# A minibinder against a Dothideomycetes CID domain-containing protein

Target, a CID domain-containing protein from Dothideomycetes, or possibly one domain of it: MAFTEDSLKAKLSSLNETQEAISTVGQWILFHRRHAERIAQVWIQRMRESTPSKKLVLIYLANEITQTSKMRKKEEFLRAFEPILADATQIAYKGSPADTQNKIRRVVEVWRQRNIFNPAVQQEVREEA

Starting design, a 63-residue minibinder: MTREEIERFAEFAVRRWRADNGGRFPTLRELERKYEGGPLSFLPPDQQRELAAAYARAIARLR

A model of the two together, with the target as the first chain:
């Protein structure tokens, strides 16, 4: 299971809104945590390029990756996502219809309740949603 | 989700939990909490109940 950016891009392209797809891609990503910064950069670039429905799917993917990393006490993805998460949340939220915005707010609230990210990032993300 | 998708996911979820937790079986509450904040949070109530039942069946089958 070698990591390449092309493999990551293909998996992000095939990703859909189902929990099974998100968990499957998430497990492959988590296996490659040594590449966390590169993965986060590809992820936010895809966020910028995607439709609103795909932006939500990418938010769900980030949620899967970071909550699992927190549970496993592995900091690589938390460190990689913290600097980009407020921008990514703004991008996903601002371009989305109200129904999708509601779902994004739900994810952000779960992050806050579970202290997934450091408090400054948590506040910054909350302000964008 | 179809009924088939719910059953398949429930077995996946139990197996994944066990792999992450030294073989220990999850409670229903633990599984529900694990997937909170994801797309399952927005399933219709009847499908949420169906998923909970599917978790219980998967736990029973895998013991």
């Amino acid at each position: 299971m070698a990591f390449t950016e092309d493999s990551l891009k293909a998996k992000l392209s095939s990703l859909n809104e189902t929990q099974e797809a998100i968990s499957t891609v998430g497990q492959w990503i988590l296996f490659h945590r040594r590449h966390a910064e590169r993965i986060a950069q590809v992820w936010i670039q895809r966020m910028r390029e995607s439709t609103p429905s795909k932006k939500l799917v990418l938010i769900y993917l980030a949620n899967e990756i970071t909550q699992t990393s927190k549970m496993r006490k592995k900091e690589e993805f938390l460190r990689a996502f913290e600097p980009i998460l407020a921008d990514a949340t703004q991008i996903a939220y601002k371009g989305s219809p109200a129904d999708t915005q509601n779902k994004i707010r739900r994810v952000v609230e779960v992050w806050r309740q579970r202290n997934i990210f450091n408090p400054a990032v948590q506040q910054e993300v909350r302000e964008e949603a | 989700m179809t009924r088939e998708e719910i059953e398949r996911f429930a077995e996946f979820a139990v197996r994944r939990w066990r792999a992450d937790n030294g073989g220990r079986f999850p409670t229903l509450r633990e599984l529900e909490r694990k997937y909170e904040g994801g797309p399952l949070s927005f399933l219709p109530p009847d499908q949420q109940r169906e998923l909970a039942a599917a978790y219980a069946r998967a736990i029973a089958r895998l013991r």

The site was mostly helical. On the target it ran from Glu17 through Gln19, Glu20 and Ser23 to Gln27, crossed the stretch from Tyr60 to Arg72, and ended at a basic flank formed by Lys103, Arg106 and Arg114. The binder met it with its first helix, the end of its second helix and the loop that followed. All structures and binding outcomes described here came from a predictive model, and none was measured.

Each round made one replacement in the baseline, the best design up to that point, and was judged against it.

## The binder's Phe42 and first helix

Round 1 put leucine in place of the binder's Phe42, and the calculation disfavored it. From the loop, the phenylalanine had lain against target Lys103 and Arg106, whereas leucine reached only Lys103. Binder Phe9 also lost touch with target Glu20. A flat ring can cover the long stems of basic side chains and interact with their charges, which probably made it the better fit. Phe42 stayed.

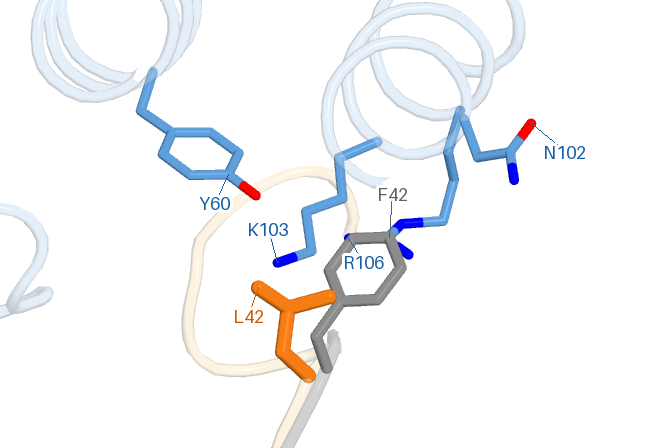
Leucine in place of Phe42 near target Lys103 and Arg106, with the old side chain gray, the new one orange and target residues blue. Dashes in these pictures mark polar contacts in a single prediction; the text goes by what most predictions agree on, which may be fewer bonds.

In round 2, leucine in place of Arg16 gave a better predicted binder. This first-helix arginine had rested on target Gln27, but its positive charge sat close to that of target Arg72. Leucine kept the Gln27 contact with an uncharged, nonpolar side chain, presumably relieving the repulsion. Leu16 entered the baseline.

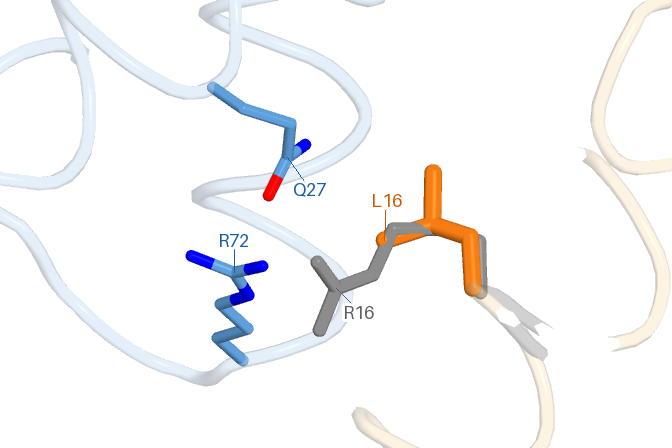
Leucine in place of Arg16, with target Gln27 and Arg72.

Glutamine in place of Asp20, one helical turn farther along, came out ahead in the prediction in round 3. The aspartate had touched target Met71 and formed a salt bridge with Arg72. Glutamine exchanged these for a hydrogen bond to Arg72 involving the backbone, while binder Trp17 settled against Met71. The salt bridge was evidently dispensable, and the longer side chain may have suited the gap better. Gln20 was carried forward.

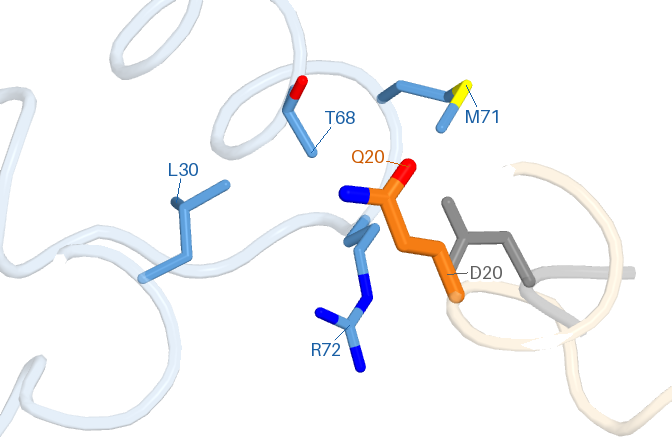
Glutamine in place of Asp20, with target Leu30, Thr68, Met71 and Arg72.

Round 4 tried glutamine in place of Phe12, which was predicted to destabilize the complex. The ring had covered target Glu20 and Ser23, but glutamine only grazed Glu20. Other first-helix contacts went too: binder Arg8 with target Glu20, Leu16 with Gln27, and Trp17 with Met71. New contacts in the binder's loop, including backbone hydrogen bonds to target Asn63, did not compensate. Phe12 seemed to help seat the whole helix, and it was kept.

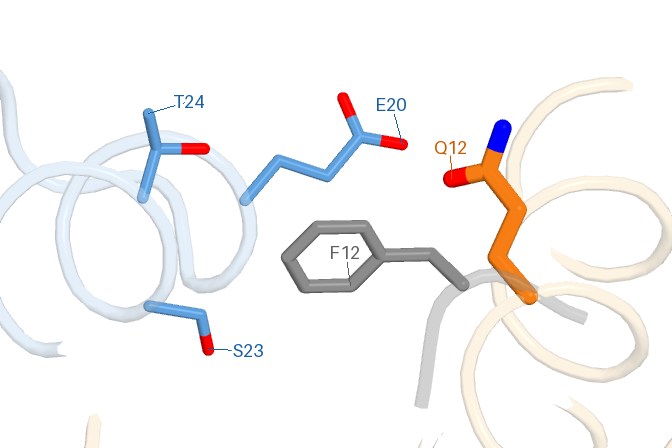
Glutamine in place of Phe12, with target Glu20, Ser23 and Thr24.

## The loop at Gly37 and Pro39

With asparagine in place of Gly37, the round 5 design was less likely to bind, by the model. The glycine had only brushed target Tyr60, Asn63, Arg106, Val107 and Val110. Asparagine made hydrogen bonds to Asn63 and Gln67 and leaned on Val110, so the contacts alone did not explain the loss. The loop may have depended on glycine's small size or its freedom to adopt unusual backbone angles. Glycine remained.

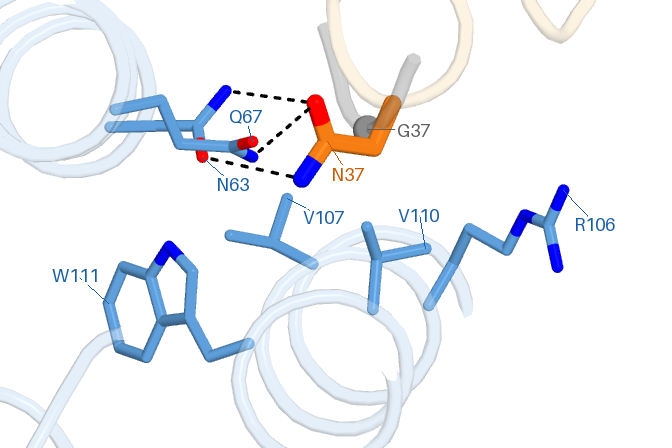
Asparagine in place of Gly37, with target Asn63, Gln67, Arg106 and Val110.

Round 6 introduced lysine in place of Pro39 and finished far behind in the prediction. Proline had nestled among target Gln19, Ile22 and Tyr60. With lysine the binder took a different pose, in which the new residue formed a salt bridge with target Glu64, hydrogen-bonded to Asn63 and Thr68, and touched Gln67. These polar contacts apparently could not substitute for a compact, rigid ring on a partly hydrophobic patch. The baseline kept its proline.

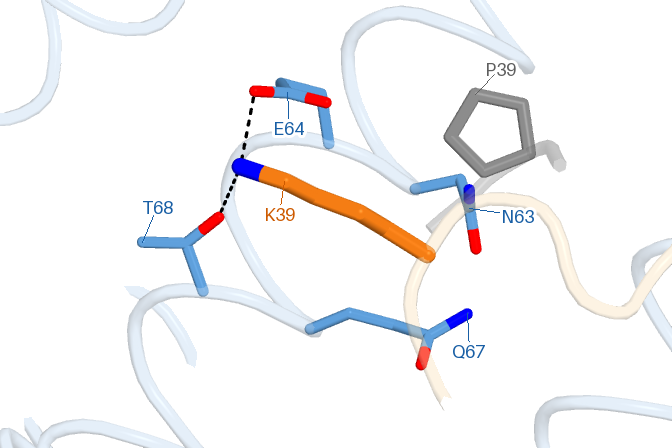
Lysine in place of Pro39, with target Asn63, Glu64, Gln67 and Thr68, and the earlier binder superimposed on the new pose.

## Contacts with target Arg72, Arg114, Gln19 and Gln27

Glutamate in place of Gln20, in round 7, left predicted binding essentially unchanged. A salt bridge to target Arg72 replaced the hydrogen bond, and binder Trp17 came away from target Met71. Since glutamate and glutamine are similar in length, the tie suggested that the gain over aspartate had owed more to reach than to charge. Gln20 stayed in the baseline.

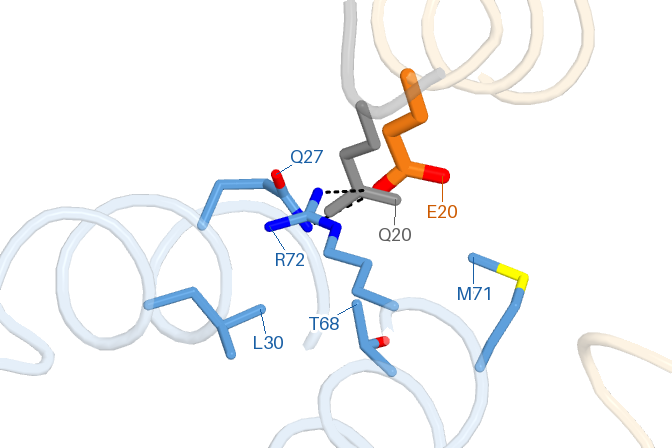
Glutamate in place of Gln20, with target Gln27, Met71 and Arg72.

Round 8 placed glutamine in place of Arg33, in the second helix, and the calculation favored neither version. The arginine had lain against target Arg114, like charge beside like charge, with a backbone hydrogen bond linking the two residues. Glutamine kept only the hydrogen bond. Removing the repulsion brought no evident benefit, perhaps because side-chain contact went with it. Arg33 was retained.

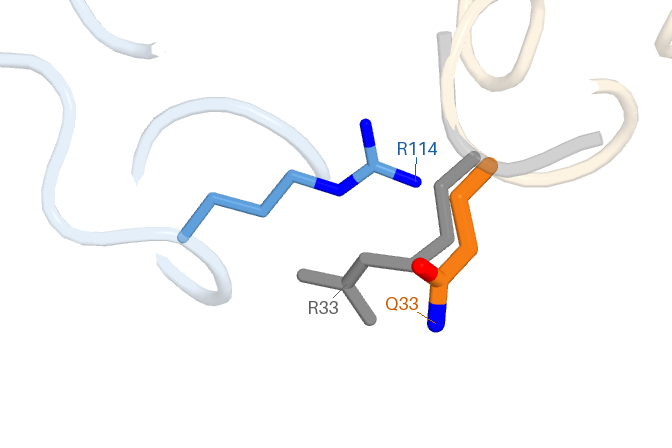
Glutamine in place of Arg33, with target Arg114.

In round 9, isoleucine in place of Leu40 was about as likely to bind as the baseline, by the model. Both loop residues rested on target Gln19, and isoleucine added a backbone hydrogen bond to it. Binder Glu36, Pro39 and Phe42 also picked up contacts with target Val110, Glu17 and Tyr60, respectively, without shifting the result. Either branched hydrophobic side chain seemed adequate, and leucine stayed.

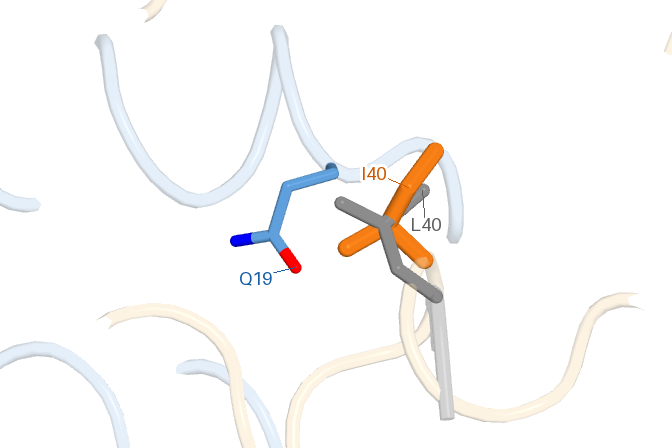
Isoleucine in place of Leu40, with target Gln19.

Methionine in place of Arg33 came out level in the prediction in round 10. It preserved both the backbone hydrogen bond and the side-chain contact with target Arg114 while removing the like charge. That weakened the idea of a trade-off in round 8. More probably, the side chain mattered little here, as the backbone bond was common to all three residues. The baseline was unchanged.

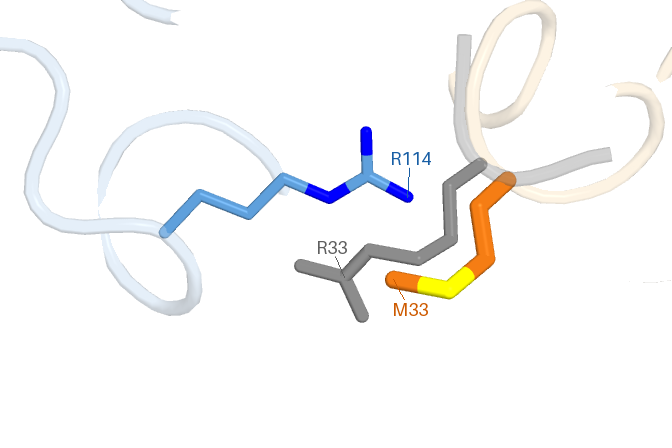
Methionine in place of Arg33, with target Arg114.

Round 11 tested aspartate in place of Leu16 and produced a poorer predicted binder. Where leucine had sat firmly against target Gln27, aspartate scarcely reached it. Binder Arg8 lost its salt bridge to target Glu20, and binder Trp17 its contact with Met71. A negative charge might have been expected to suit the neighborhood of target Arg72, but no salt bridge to it appeared. Leucine was kept.

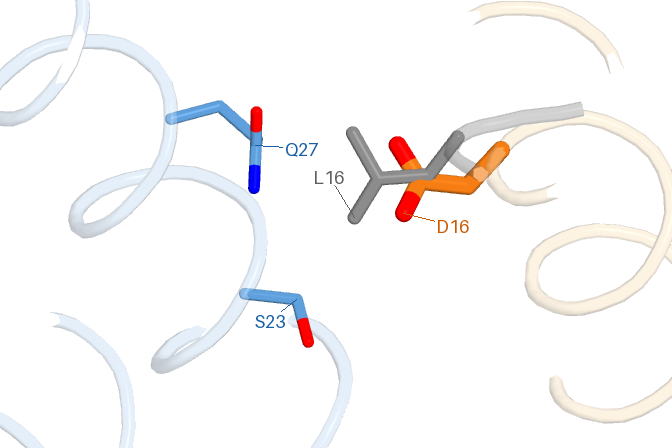
Aspartate in place of Leu16, with target Ser23 and Gln27.

Asparagine in place of Leu16 was disfavored by the calculation in round 12. It too made only glancing contact with target Gln27, and binder Trp17 again left Met71, although binder Gln20 gained a hydrogen bond to Arg72. With the neutral amide also falling short, charge alone could not account for the aspartate result. The position seemed to need enough nonpolar bulk to cover Gln27, so Leu16 remained.

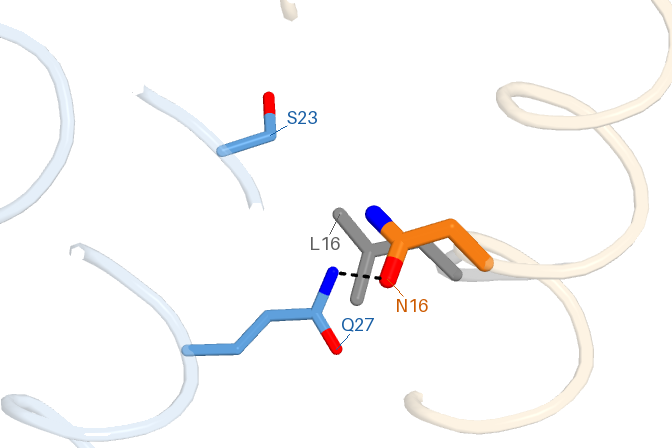
Asparagine in place of Leu16, with target Ser23 and Gln27.

## Around target Gln19 and Val110

In round 13, leucine in place of Tyr35 was predicted to destabilize the complex greatly. Both residues, at the end of the second helix, touched target Gln19. The variant even gained a salt bridge from binder Lys34 to target Glu64 and a backbone hydrogen bond from binder Gly37 to Asn63. The contacts gave no clear reason for so large a drop, though the aromatic ring may have supported Gln19 or the adjoining loop in a way leucine could not. The replacement was dropped.

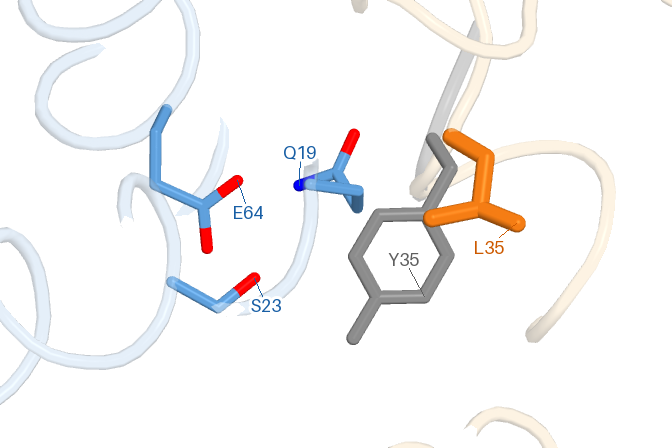
Leucine in place of Tyr35, with target Gln19, Ser23 and Glu64.

Round 14 brought arginine in place of Phe9, in the first helix, and the design was far less likely to bind, by the model. Phenylalanine had spanned target Gln19 and Glu20. Arginine touched only Glu20 and formed no salt bridge with it. The Lys34 and Gly37 bonds of the previous round reappeared, along with contact between binder Glu36 and target Val110. Losing the ring's cover over Gln19 probably outweighed them, and Phe9 stayed.

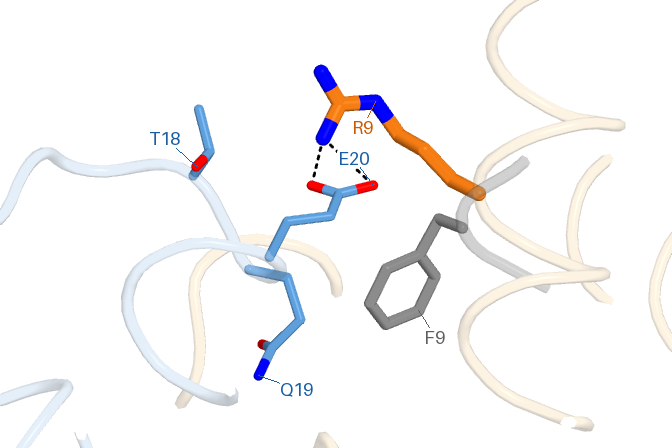
Arginine in place of Phe9, with target Thr18, Gln19 and Glu20.

Arginine in place of Pro39 made a much poorer predicted binder in round 15. It still touched target Gln19 and Tyr60, and it reached Glu17 and hydrogen-bonded to its backbone. However, it gave up Ile22, and binder Trp17 slipped off Met71. Like lysine, this long, charged residue seemed unable to reproduce proline's close fit or its restraint on the loop. It was not adopted.

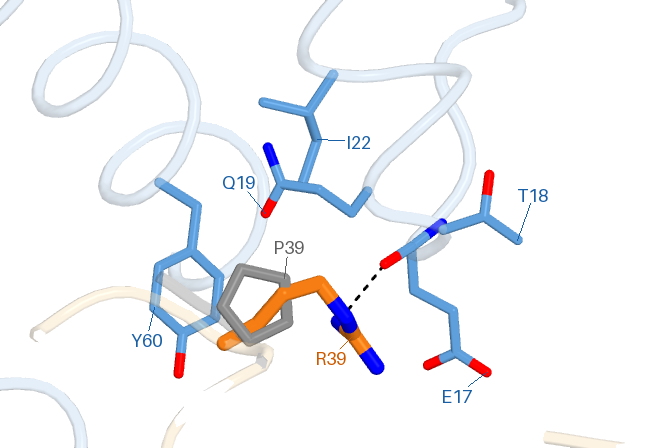
Arginine in place of Pro39, with target Glu17, Gln19, Ile22 and Tyr60.

Round 16 used tyrosine in place of Pro39, and the calculation strongly disfavored it. The model could not place the binder with confidence, so no new contacts could be set against proline's hold on target Gln19, Ile22 and Tyr60. Three larger residues had now fared badly here, which pointed to proline's size and backbone geometry as the likely requirements. Proline was retained.

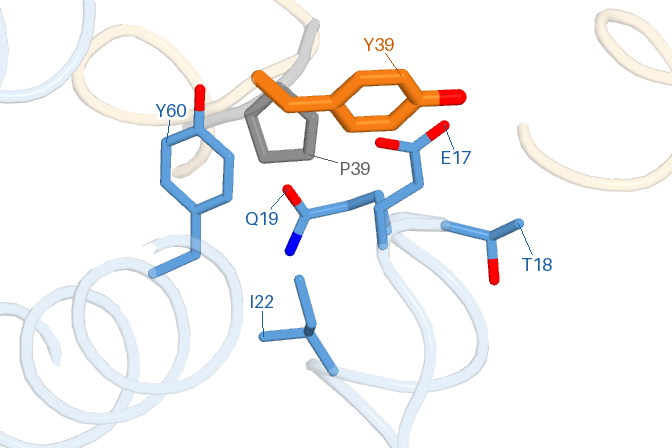
Tyrosine in place of Pro39, with target Gln19, Ile22 and Tyr60.

Histidine in place of Gly37 fell far behind in the prediction in round 17. Glycine's light contacts across the target surface gave way to a ring pressed on Val110. The bulkier histidine cost more than asparagine had, consistent with a tight space where the loop passed close to the target. Gly37 stayed.

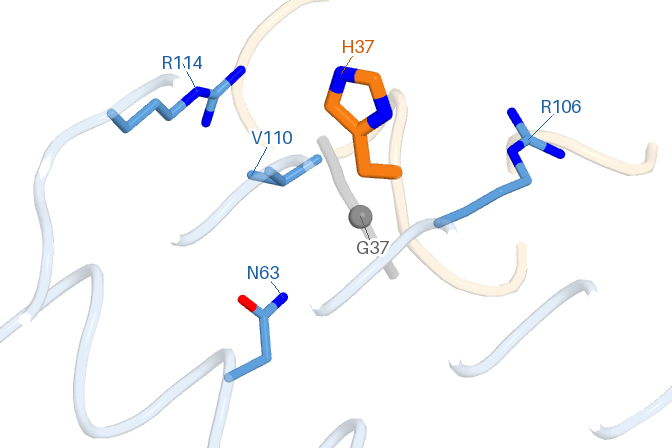
Histidine in place of Gly37, with target Asn63, Arg106, Val110 and Arg114.

## Binder positions 35 and 20

In round 18, phenylalanine in place of Tyr35 was predicted to stabilize the complex. The ring lay against target Gln19 as before, so the contacts did not reveal the source of the gain. Read alongside the leucine result, it suggested that the aromatic ring was useful while the hydroxyl was a liability, perhaps because it was partly buried without a partner. Phe35 joined the baseline.

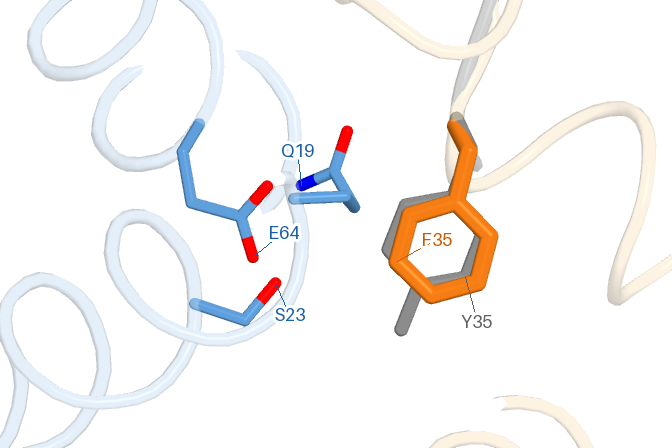
Phenylalanine in place of Tyr35, with target Gln19, Ser23 and Glu64.

Round 19 set arginine in place of Gln20, which the calculation heavily disfavored. In the current baseline, the glutamine lay against target Gln27 and hydrogen-bonded to it. Arginine kept that hydrogen bond but pressed its positive charge up to target Arg72, and repulsion was the likely cause of the drop. Bonds from binder Lys34 to target Glu64 and from binder Gly37 to Asn63 once more accompanied a large loss. Gln20 was kept.

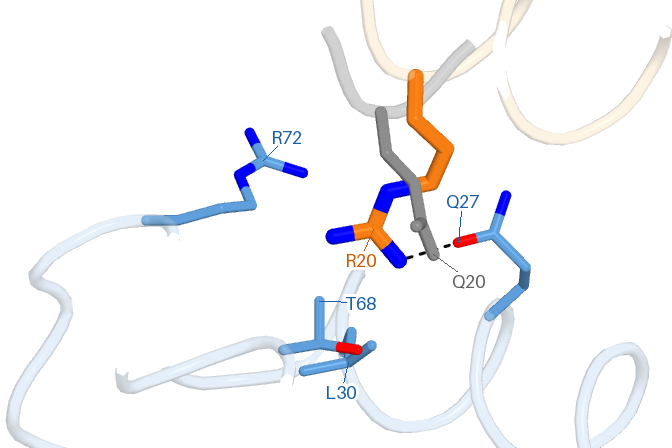
Arginine in place of Gln20, with target Gln27, Leu30, Thr68 and Arg72.

## The resulting complex

The best design was the one from round 18, with leucine in place of Arg16, glutamine in place of Asp20 and phenylalanine in place of Tyr35. It was a far better predicted binder than the starting design, and its interface was modelled with confidence.

Final design: MTREEIERFAEFAVRLWRAQNGGRFPTLRELERKFEGGPLSFLPPDQQRELAAAYARAIARLR

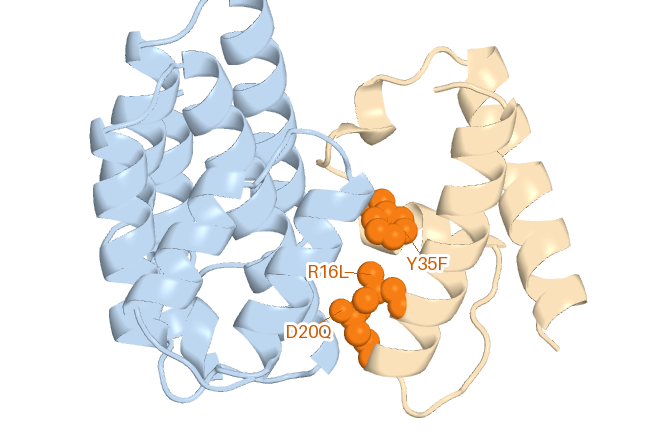
The whole final complex, with the target pale blue, the binder pale orange and the side chains that differ from the start as orange spheres.

## What this target wants from a binder

The predictions favored nonpolar cover over a largely polar surface. Target Gln19 was the hub, surrounded by binder Phe9, Phe35, Pro39 and Leu40, while binder Phe12 covered target Glu20 and Ser23 and Phe42 lay on Lys103 and Arg106. Aromatic rings were preferred at binder positions 9, 12, 35 and 42, with phenylalanine ahead of tyrosine at 35. Position 40 accepted leucine or isoleucine. In the loop, Gly37 and Pro39 outperformed every larger residue tried.

Near target Gln27 and Arg72, the model favored leucine at binder position 16 and glutamine or glutamate at 20. Beside target Arg114, binder Glu36 supplied a salt bridge that was never tested by replacement, and position 33 tolerated arginine, glutamine or methionine.

The predictions argued against positive charge near target Arg72, short polar residues at binder position 16, the loss of any of these aromatic rings, and added bulk at 37 or 39. Extra hydrogen bonds and salt bridges, especially to target Asn63 and Glu64, repeatedly appeared in poorer predicted binders and did not make up for disturbing the existing fit.